# An antibody Fv against the strands of a DUF4430 domain

A methionine lay exposed on a strand of the target, a bacterial DUF4430 domain-containing protein, offering a flexible, greasy side chain in a site rich in polar residues.

Target: MFNSTKVRTAITALAVSVTAFAGVAGAQAAGKSDTKVSIKGDNGDYYGYVKSSDADNCANGRLVKVFKQKGSDQDPKHDLKIGTDTAQPNGTKYMWAIGNSGYKHGKFYAKVGKTDMCKGATSKTIER

Starting Fv: VH: EVQLVESGGGLVQPKGSLKLSCAASGFTFSDYFMNWVRQAPGKGLEWVARINKKPFSYATYYADSVKDRFTISRDDSQSMLYLQMNNLKTEDTAMYYCVRETFTVADGVTTKYFDYWGQGTLVTVSA VL: DIQMTQSTSSLSASLGDRVTISCRASQDIENFLNWYQQKPDGTVKVLIYYASNLASGVPSRFSGSGSGTDYSLTISNLEQEDIATYFCQQGLTASLTFGGGTKLEIK

Structure prediction before any mutation:
């Protein structure tokens, strides 16, 4: 998850739909929609998208936090939060943006927290 | 000196249309997110719309009260911000301000606020 | 949208007084809270950003405090030029919504 692990991997969503006969405890995840968050950036400008199969509840208006990673692993509790934004409609996608952050170099990632209806997600780390 | 000068306000009938303009000078317009904020007579400030800068695909955002009726746009080559207002309602009567949004680092966190405001242009929607 | 509430719409105080204006957010806004001053002629300027940081050129008698959902603007040693309406604004989301404003008058 934190070390380039895909937080939004289909192991929960896809496994739940495919493994209904497997009897695994994946049923607990069936109550929340999957979420994916992405990050791009250049020259202190960072942006990305939030995606979900339930976009109205889990992407539209979804709060995104952006971190500068201090160590080899993502650690949102101790990493520097450099900004926040909500994902808003941009065509058919839901875009978030942090402009002119002043953080031009380092390792960065985006995170969305879980909600009652939505799973949390963390992006891959990008380096600049 | 930073200046934002709005124009294009006036009297318009309900269901009518109006286009506001804002001429920017004294700064590199293309480096900033731009906003419209309005204030109905005797009321408080209401954020209306935002348009991002080019690296953010000029993404736009709208208050629910104006969504699908108003369109924010910009022309970076002319340093101009626009607000196209369609299907106007009496509730849209307000002073409309052109506003520059800036980002700064506070306590290690990038934060945003409105650092320069124009003088406003009055829109009156009345039968 | 995040709703911003300034429960006091109007306030009277004397010159030299210490005045506190309150603002409440409908959810935790993580110190992303700005304060603006609107003079009677309609001109608006930012006073405080990120809950407690003074904007450039703002007198030190202005200060901001709070966290979570509850924030305050304090004006110490009130001066005649402080006659204005004061607005809080959340800076957490793209919609940047304002409180209803608190009008300050000098007795």
């Amino acid at each position: 998850m934190f070390n380039s692990t895909k937080v939004r991997t289909a192991i929960t969503a896809l496994a739940v739909s495919v493994t209904a006969f497997a009897g695994v405890a994946g049923a607990q995840a069936a109550g929340k929609s999957d979420t994916k968050v992405s990050i791009k950036g250049d020259n202190g400008d960072y942006y990305g998208y939030v995606k979900s199969s339930d976009a109205d509840n889990c992407a539209n208006g979804r709060l995104v936090k952006v971190f500068k990673q201090k160590g080899s692993d993502q650690d949102p509790k101790h990493d520097l939060k450099i900004g926040t934004d909500t994902a808003q409609p941009n065509g058919t996608k839901y875009m978030w943006a942090i402009g002119n952050s002043g953080y031009k170099h380092g390792k960065f990632y985006a995170k969305v927290g879980k909600t009652d209806m939505c799973k949390g997600a963390t992006s891959k780390t990008i380096e600049r | 000196e930073v200046q934002l000068v709005e124009s294009g306000g006036g009297l318009v009938q309900p269901k009518g249309s109006l286009k506001l303009s804002c001429a920017a000078s004294g700064f590199t317009f293309s480096d900033y997110f731009m906003n419209w904020v309005r204030q109905a007579p005797g009321k408080g400030l209401e954020w209306v719309a935002r348009i991002n800068k080019k690296p953010f695909s000029y993404a736009t955002y709208y208050a629910d009260s104006v969504k699908d009726r108003f369109t924010i746009s910009r022309d970076d080559s002319q340093s101009m911000l626009y607000l196209q207002m369609n299907n106007l309602k009496t509730e849209d009567t307000a002073m409309y301000y052109c506003v520059r949004e800036t980002f700064t680092v506070a306590d290690g966190v990038t934060t945003k606020y409105f650092d320069y405001w124009g003088q406003g242009t009055l829109v009156t929607v009345s039968a | 949208d995040i709703q911003m509430t300034q429960s006091t719409s109007s306030l009277s105080a004397s010159l030299g007084d210490r005045v506190t204006i309150s603002c409440r957010a409908s959810q935790d806004i993580e110190n992303f809270l700005n304060w603006y001053q609107q003079k009677p002629d309609g001109t608006v300027k930012v006073l405080i950003y990120y809950a407690s940081n003074l904007a450039s050129g703002v007198p030190s008698r202005f200060s901001g405090s709070g966290s979570g959902t509850d924030y305050s603007l304090t004006i110490s040693n009130l001066e005649q030029e402080d006659i204005a309406t004061y607005f809080c604004q959340q800076g957490l989301t793209a919609s940047l919504t304002f409180g209803g404003g608190t009008k300050l008058e000098i007795k």

The structures and every shift in binding came from computation, and none was checked by experiment. Binder residues are marked HC (heavy chain) or LC (light chain) and numbered sequentially along each chain; unmarked residues are the target's.

Initially, CDR-H2 covered that methionine, M95, along with D45 and Y47. CDR-H3 paired with the backbone of I82, and CDR-L3 with that of T84 and T86. Each trial was compared with the baseline, the best design so far.

## Trial 1

HC P55R + HC K112R replaced a proline that grazed D45 and Y47 and a lysine hydrogen-bonded to the T84 backbone. Computed binding went up, and both mutations were kept. HC R55 formed salt bridges with D42 and D45, and HC R112 with D85, so pairing with the target's carboxylates probably helped.

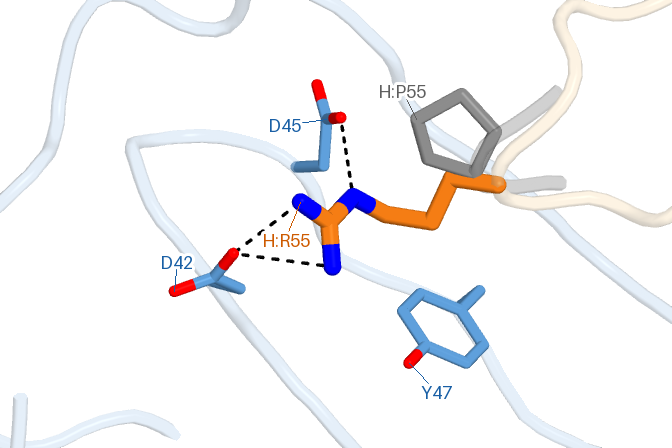
HC P55R beside D42, D45 and Y47, with the old side chain gray, the new one orange and target residues blue. Each close-up shows one of several predicted models, with close polar atoms joined by dashes; only those that persist from model to model count as bonds in the text.

## Trial 2

HC V109L + HC R112N changed a valine at the fringe of K81, I82 and Y103, and the arginine paired with D85. The variant was far less likely to bind, by the model, and was dropped. It could not be placed reliably, though asparagine's lack of charge is a plausible cause.

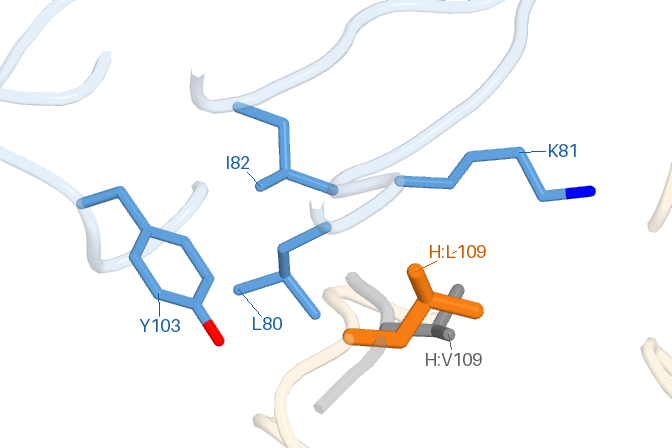
HC V109L beside K81, I82 and Y103.

## Trial 3

In HC V105W + LC E30Q, the valine had rested on Y103 and the glutamate had bridged K65 and K81. Computed binding fell sharply, and the baseline stood. With no trustworthy structure, crowding by tryptophan and loss of the charge pairs both remained guesses.

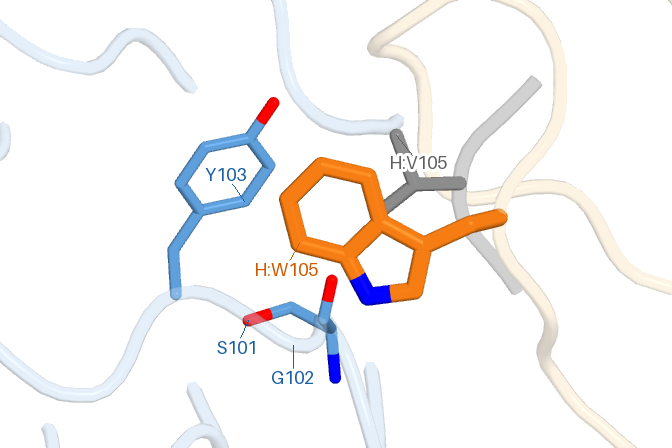
HC V105W near S101, G102 and Y103.

## Trial 4

HC N52V + HC R112L replaced an asparagine that brushed A97 and the arginine bridging to D85. The pair underperformed in silico and was discarded. Its binding geometry was uncertain, but leucine, like asparagine before it, could offer D85 no countercharge.

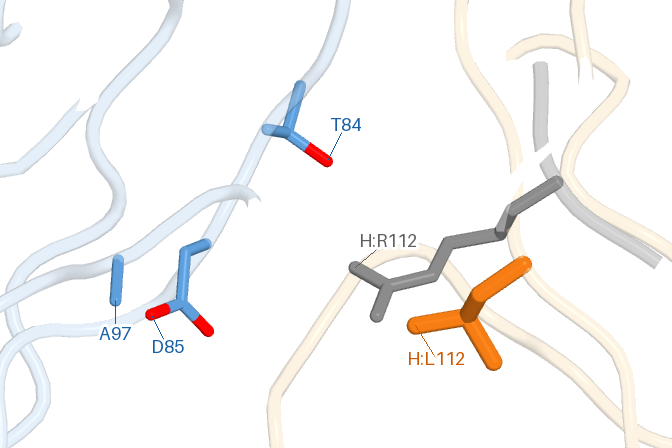
HC R112L near T84, D85 and A97.

## Trial 5

Next came HC K53Y + HC F56P + LC A94S. The lysine had engaged D45 and N100, the phenylalanine had covered D45, Y47, M95, A97 and G99, and the alanine had touched T86 and Q88. This design was predicted to bind much more tightly and became the baseline.

HC Y53 hydrogen-bonded to D45 and the N100 backbone, HC P56 retained Y47 and M95, and LC S94 added hydrogen bonds to D85 and T86. The new hydroxyls may have contributed, although no mutation was isolated.

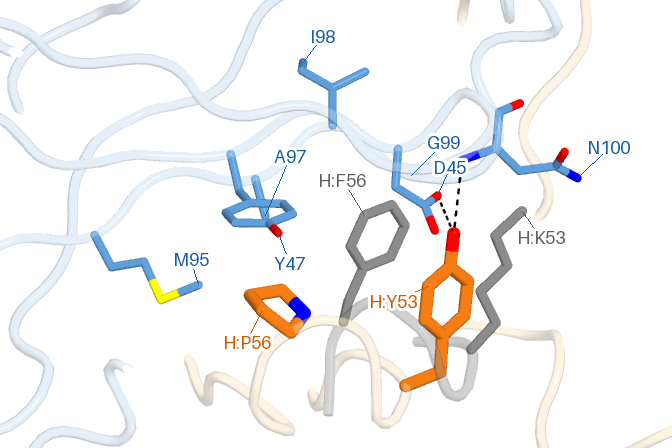
HC F56P + HC K53Y among D45, Y47, M95 and N100.

## Trial 6

HC P56I + LC F32Y exchanged a proline lying against Y47 and M95 and a phenylalanine against K81 and T84. The pair outperformed the baseline in silico and was carried forward.

HC I56 met D45, Y47 and A97, while LC Y32 stayed on T84. HC D31 and HC Y53 gained hydrogen bonds to N100, perhaps outweighing the lost salt bridge between HC R50 and D85.

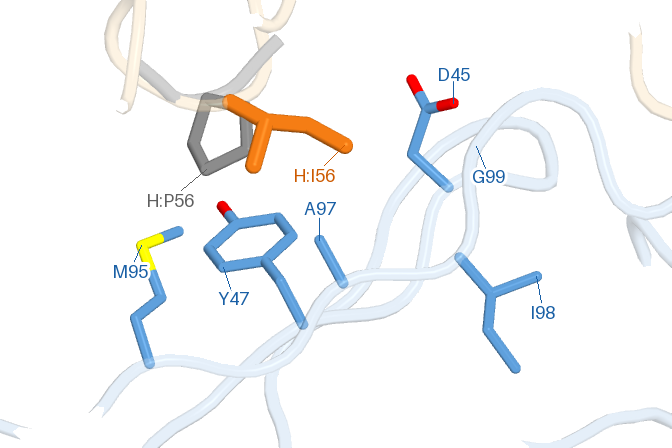
HC P56I beside D45, Y47, M95 and A97.

## Trial 7

HC Y53T + HC F103W altered the tyrosine bonded to D45 and N100 and the phenylalanine over I98 and G99. The mutations were predicted to impair binding and were not kept. Tryptophan covered the same residues, while threonine, probably too short, made no lasting contact.

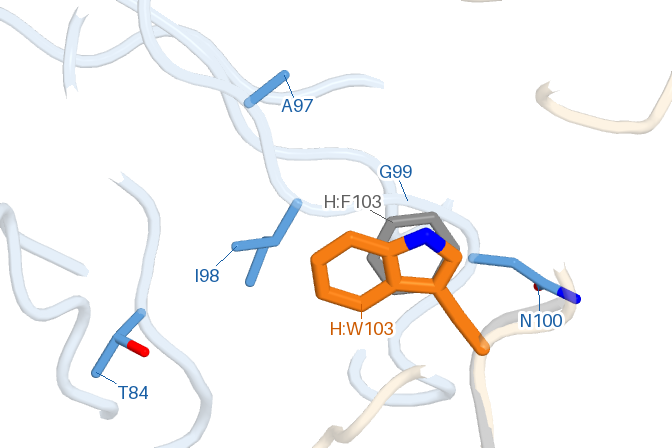
HC F103W near I98, G99 and N100.

## Trial 8

HC Y53M + HC I56A replaced that same tyrosine and the isoleucine against D45, Y47 and A97. Computed binding dropped steeply, leaving the baseline unchanged. Methionine touched D45 without the hydrogen bonds, and alanine scarcely reached Y47 and A97, suggesting that CDR-H2 had lost both polar and nonpolar grip.

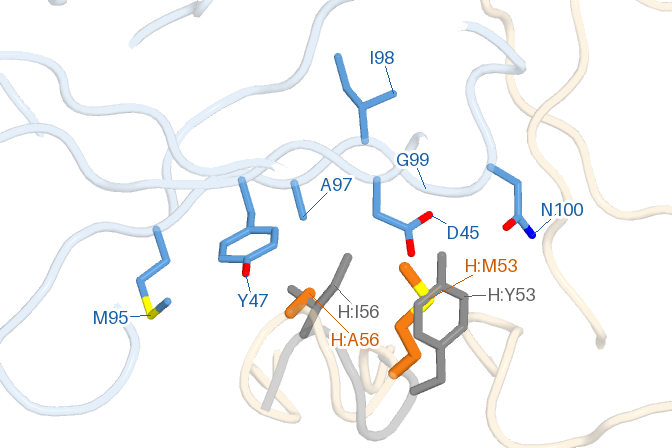
HC I56A + HC Y53M among D45, Y47, A97 and N100.

## Trial 9

Before HC N52S + HC A59P + LC S94L, the asparagine skimmed A97, the alanine sat on M95, and the serine bonded to T86 and touched Q88. The variant was predicted to bind far more weakly and was set aside.

HC S52 made no stable contact, HC P59 stayed on M95, and HC I56 left A97. LC L94 kept a backbone bond to T86 but lacked the hydroxyl's bonds, possibly part of the cost.

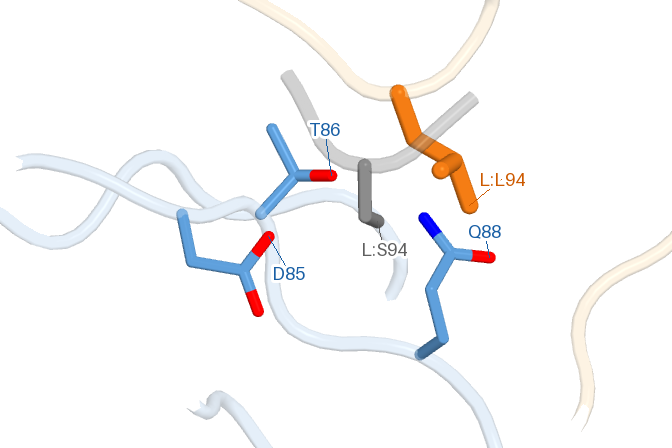
LC S94L beside D85, T86 and Q88.

## Trial 10

LC T93G + LC S95P replaced a threonine packed against T86 and a serine that hardly reached it. Together they were predicted to improve binding, and both entered the baseline.

LC G93 made only glancing contact, but LC P95 settled on Q88. LC S94 traded its side-chain bonds to T86 for a backbone bond to D85, and the HC T60 backbone bonded to N90. Glycine and proline may have favored a loop shape better matched to the strand.

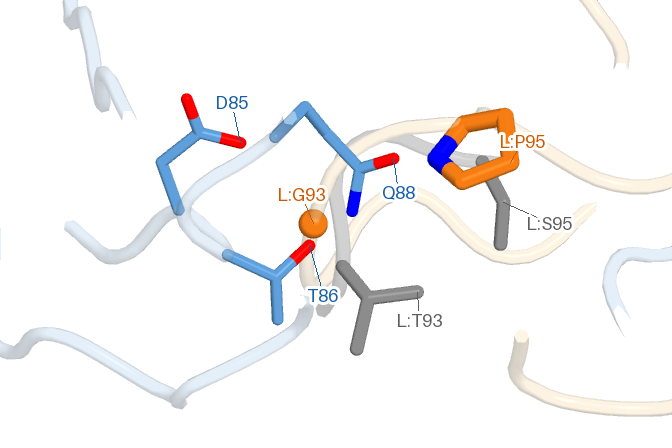
LC T93G + LC S95P along D85, T86 and Q88.

## Trial 11

HC Y53E + LC S94G changed the tyrosine holding D45 and N100 and the serine bonded along D85, T86 and Q88. The model made this design less likely to bind, so the baseline remained. Glutamate sat close to D45, presumably repelling it, while glycine retained only backbone bonds to D85 and T86.

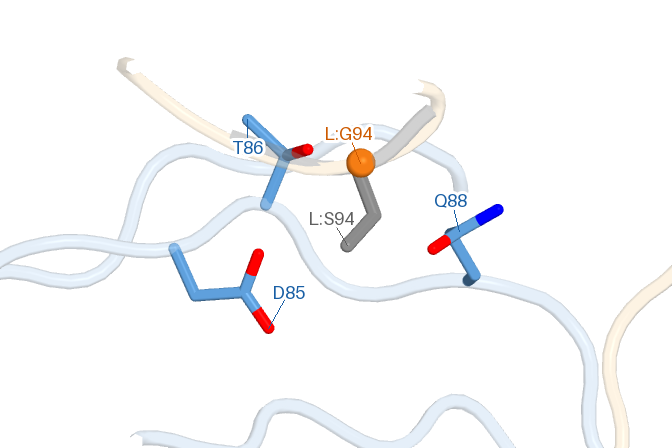
LC S94G beside D85, T86 and Q88.

## Trial 12

HC F33I + HC A59F swapped a phenylalanine grazing A97 and G99 and the alanine on M95. The pair underperformed badly in silico and was dropped. HC I33 had no persistent contact, and HC F59 reached N90 as well as M95. The ring may have crowded its neighbors, since HC T60 lost its bond to N90.

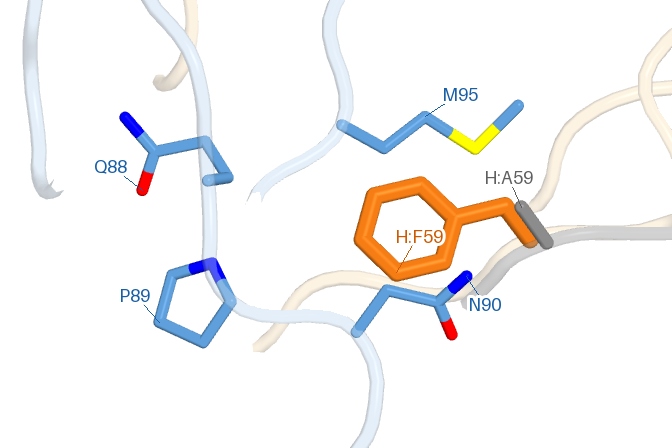
HC A59F near Q88, N90 and M95.

## Trial 13

HC R55K + HC F103Y + LC L92Y replaced the arginine at D45 and N100, the phenylalanine over I98 to N100, and the leucine on L63 and T84. Computed binding went far down, and none was retained.

Most contacts survived, although lysine missed N100, and bonds from HC T60 to N90 and HC R112 to A97 disappeared. These changes did not clearly explain so large a drop.

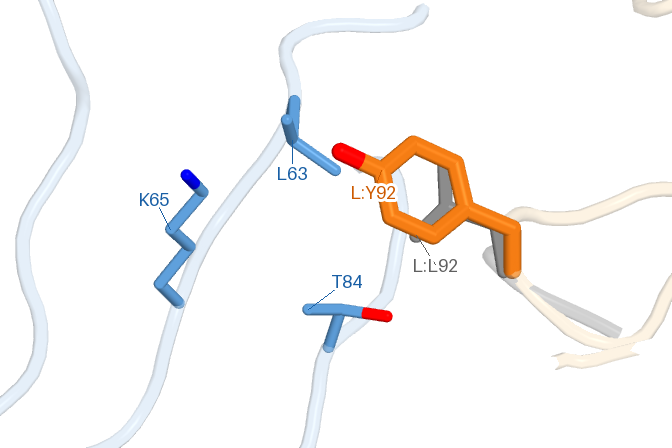
LC L92Y beside L63, K65 and T84.

## Trial 14

In HC F103Q + LC Y32W + LC P95H, the old residues had rested on I98 to N100, T84 and Q88, respectively. The combination was predicted to impair binding severely and was rejected.

LC W32 added contact with G83 and LC H95 hydrogen-bonded to Q88. However, HC Q103 only brushed G99 and N100, and HC R112 lost its salt bridge to D85, losses that probably mattered more.

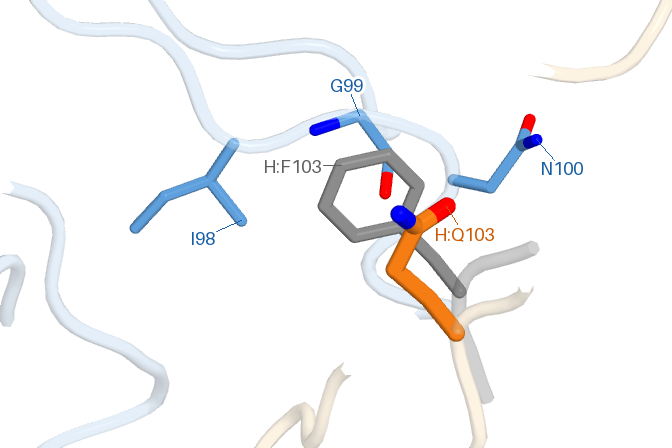
HC F103Q beside I98, G99 and N100.

## Trial 15

HC Y53H + LC E30W + LC S94H changed the tyrosine at D45 and N100, the glutamate bridging K65 and K81, and the serine along D85, T86 and Q88. Predicted binding was weaker, and the baseline held.

LC H94 preserved the hydrogen bonds, but HC H53 hardly engaged the target and LC W30 offered packing in place of salt bridges. Either loss could have been responsible.

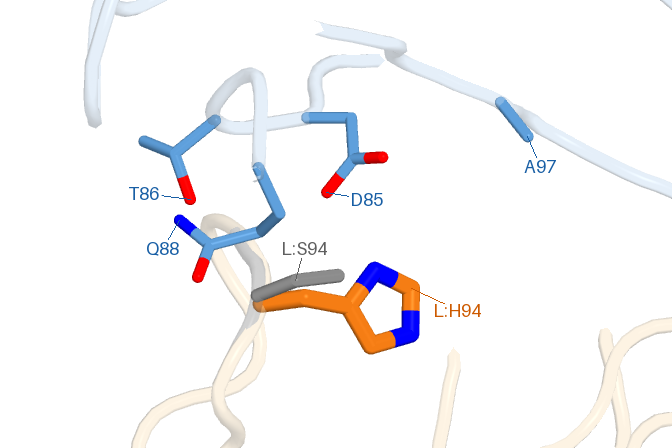
LC S94H near D85, T86 and Q88.

## Trial 16

HC Y53K + HC V109T + HC T110I replaced the same tyrosine, the valine skirting K81, I82 and Y103, and a threonine whose hydroxyl bonded to the I82 and S101 backbones. The variant underperformed in silico and was not adopted.

HC K53 paired with D45 and bonded to N100, while HC T109 stayed peripheral. HC I110 kept the backbone pairing with I82 and packed more widely, which may not have repaid the hydroxyl's lost bonds.

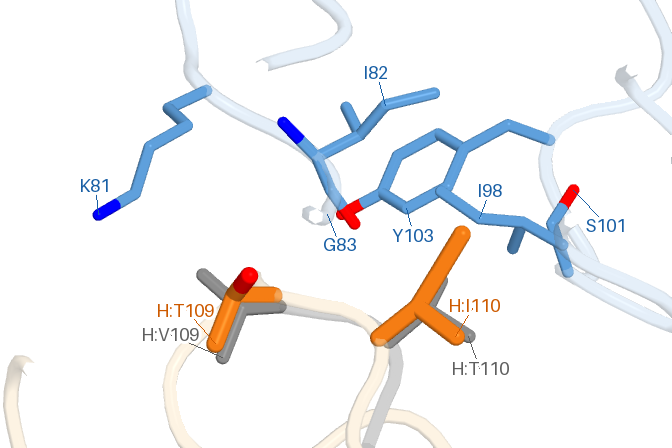
HC T110I + HC V109T among K81, I82, I98, S101 and Y103.

## The final design and what the target favors

The best design came from trial 10 and was predicted to bind far more tightly than the start. It carried HC K53Y + HC P55R + HC F56I + HC K112R and LC F32Y + LC T93G + LC A94S + LC S95P.

Final Fv: VH: EVQLVESGGGLVQPKGSLKLSCAASGFTFSDYFMNWVRQAPGKGLEWVARINYKRISYATYYADSVKDRFTISRDDSQSMLYLQMNNLKTEDTAMYYCVRETFTVADGVTTRYFDYWGQGTLVTVSA VL: DIQMTQSTSSLSASLGDRVTISCRASQDIENYLNWYQQKPDGTVKVLIYYASNLASGVPSRFSGSGSGTDYSLTISNLEQEDIATYFCQQGLGSPLTFGGGTKLEIK

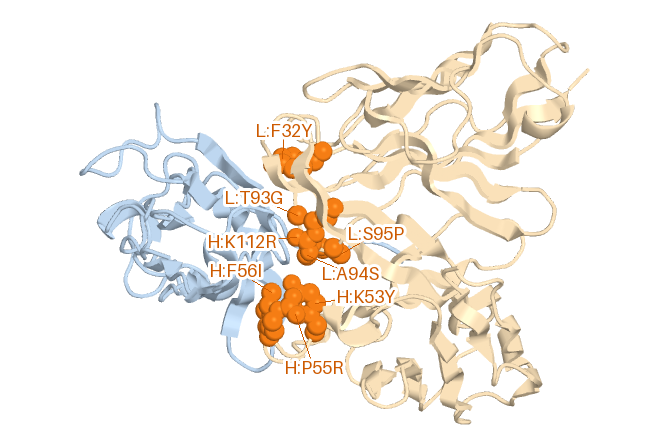
The final complex, with the target pale blue, the binder pale orange and side chains that differ from the start as orange spheres.

Because mutations always came in groups, preferences at single positions are inferences. The predictions favored complementary charges: arginines at HC 55 and HC 112 for D45 and D85, and glutamate at LC 30 for K65 and K81. They also favored hydroxyls with partners, namely tyrosine at HC 53, threonine at HC 110 and serine at LC 94, the last flanked by glycine and proline. Packing came from isoleucine at HC 56, phenylalanine at HC 103, leucine at LC 92, tyrosine at LC 32 and a small alanine at HC 59 against M95.

Designs fared worse in the model when they put an acid beside D45, removed the charge facing D85, enlarged the residue at HC 59, or traded hydrogen bonds and salt bridges for hydrophobic bulk.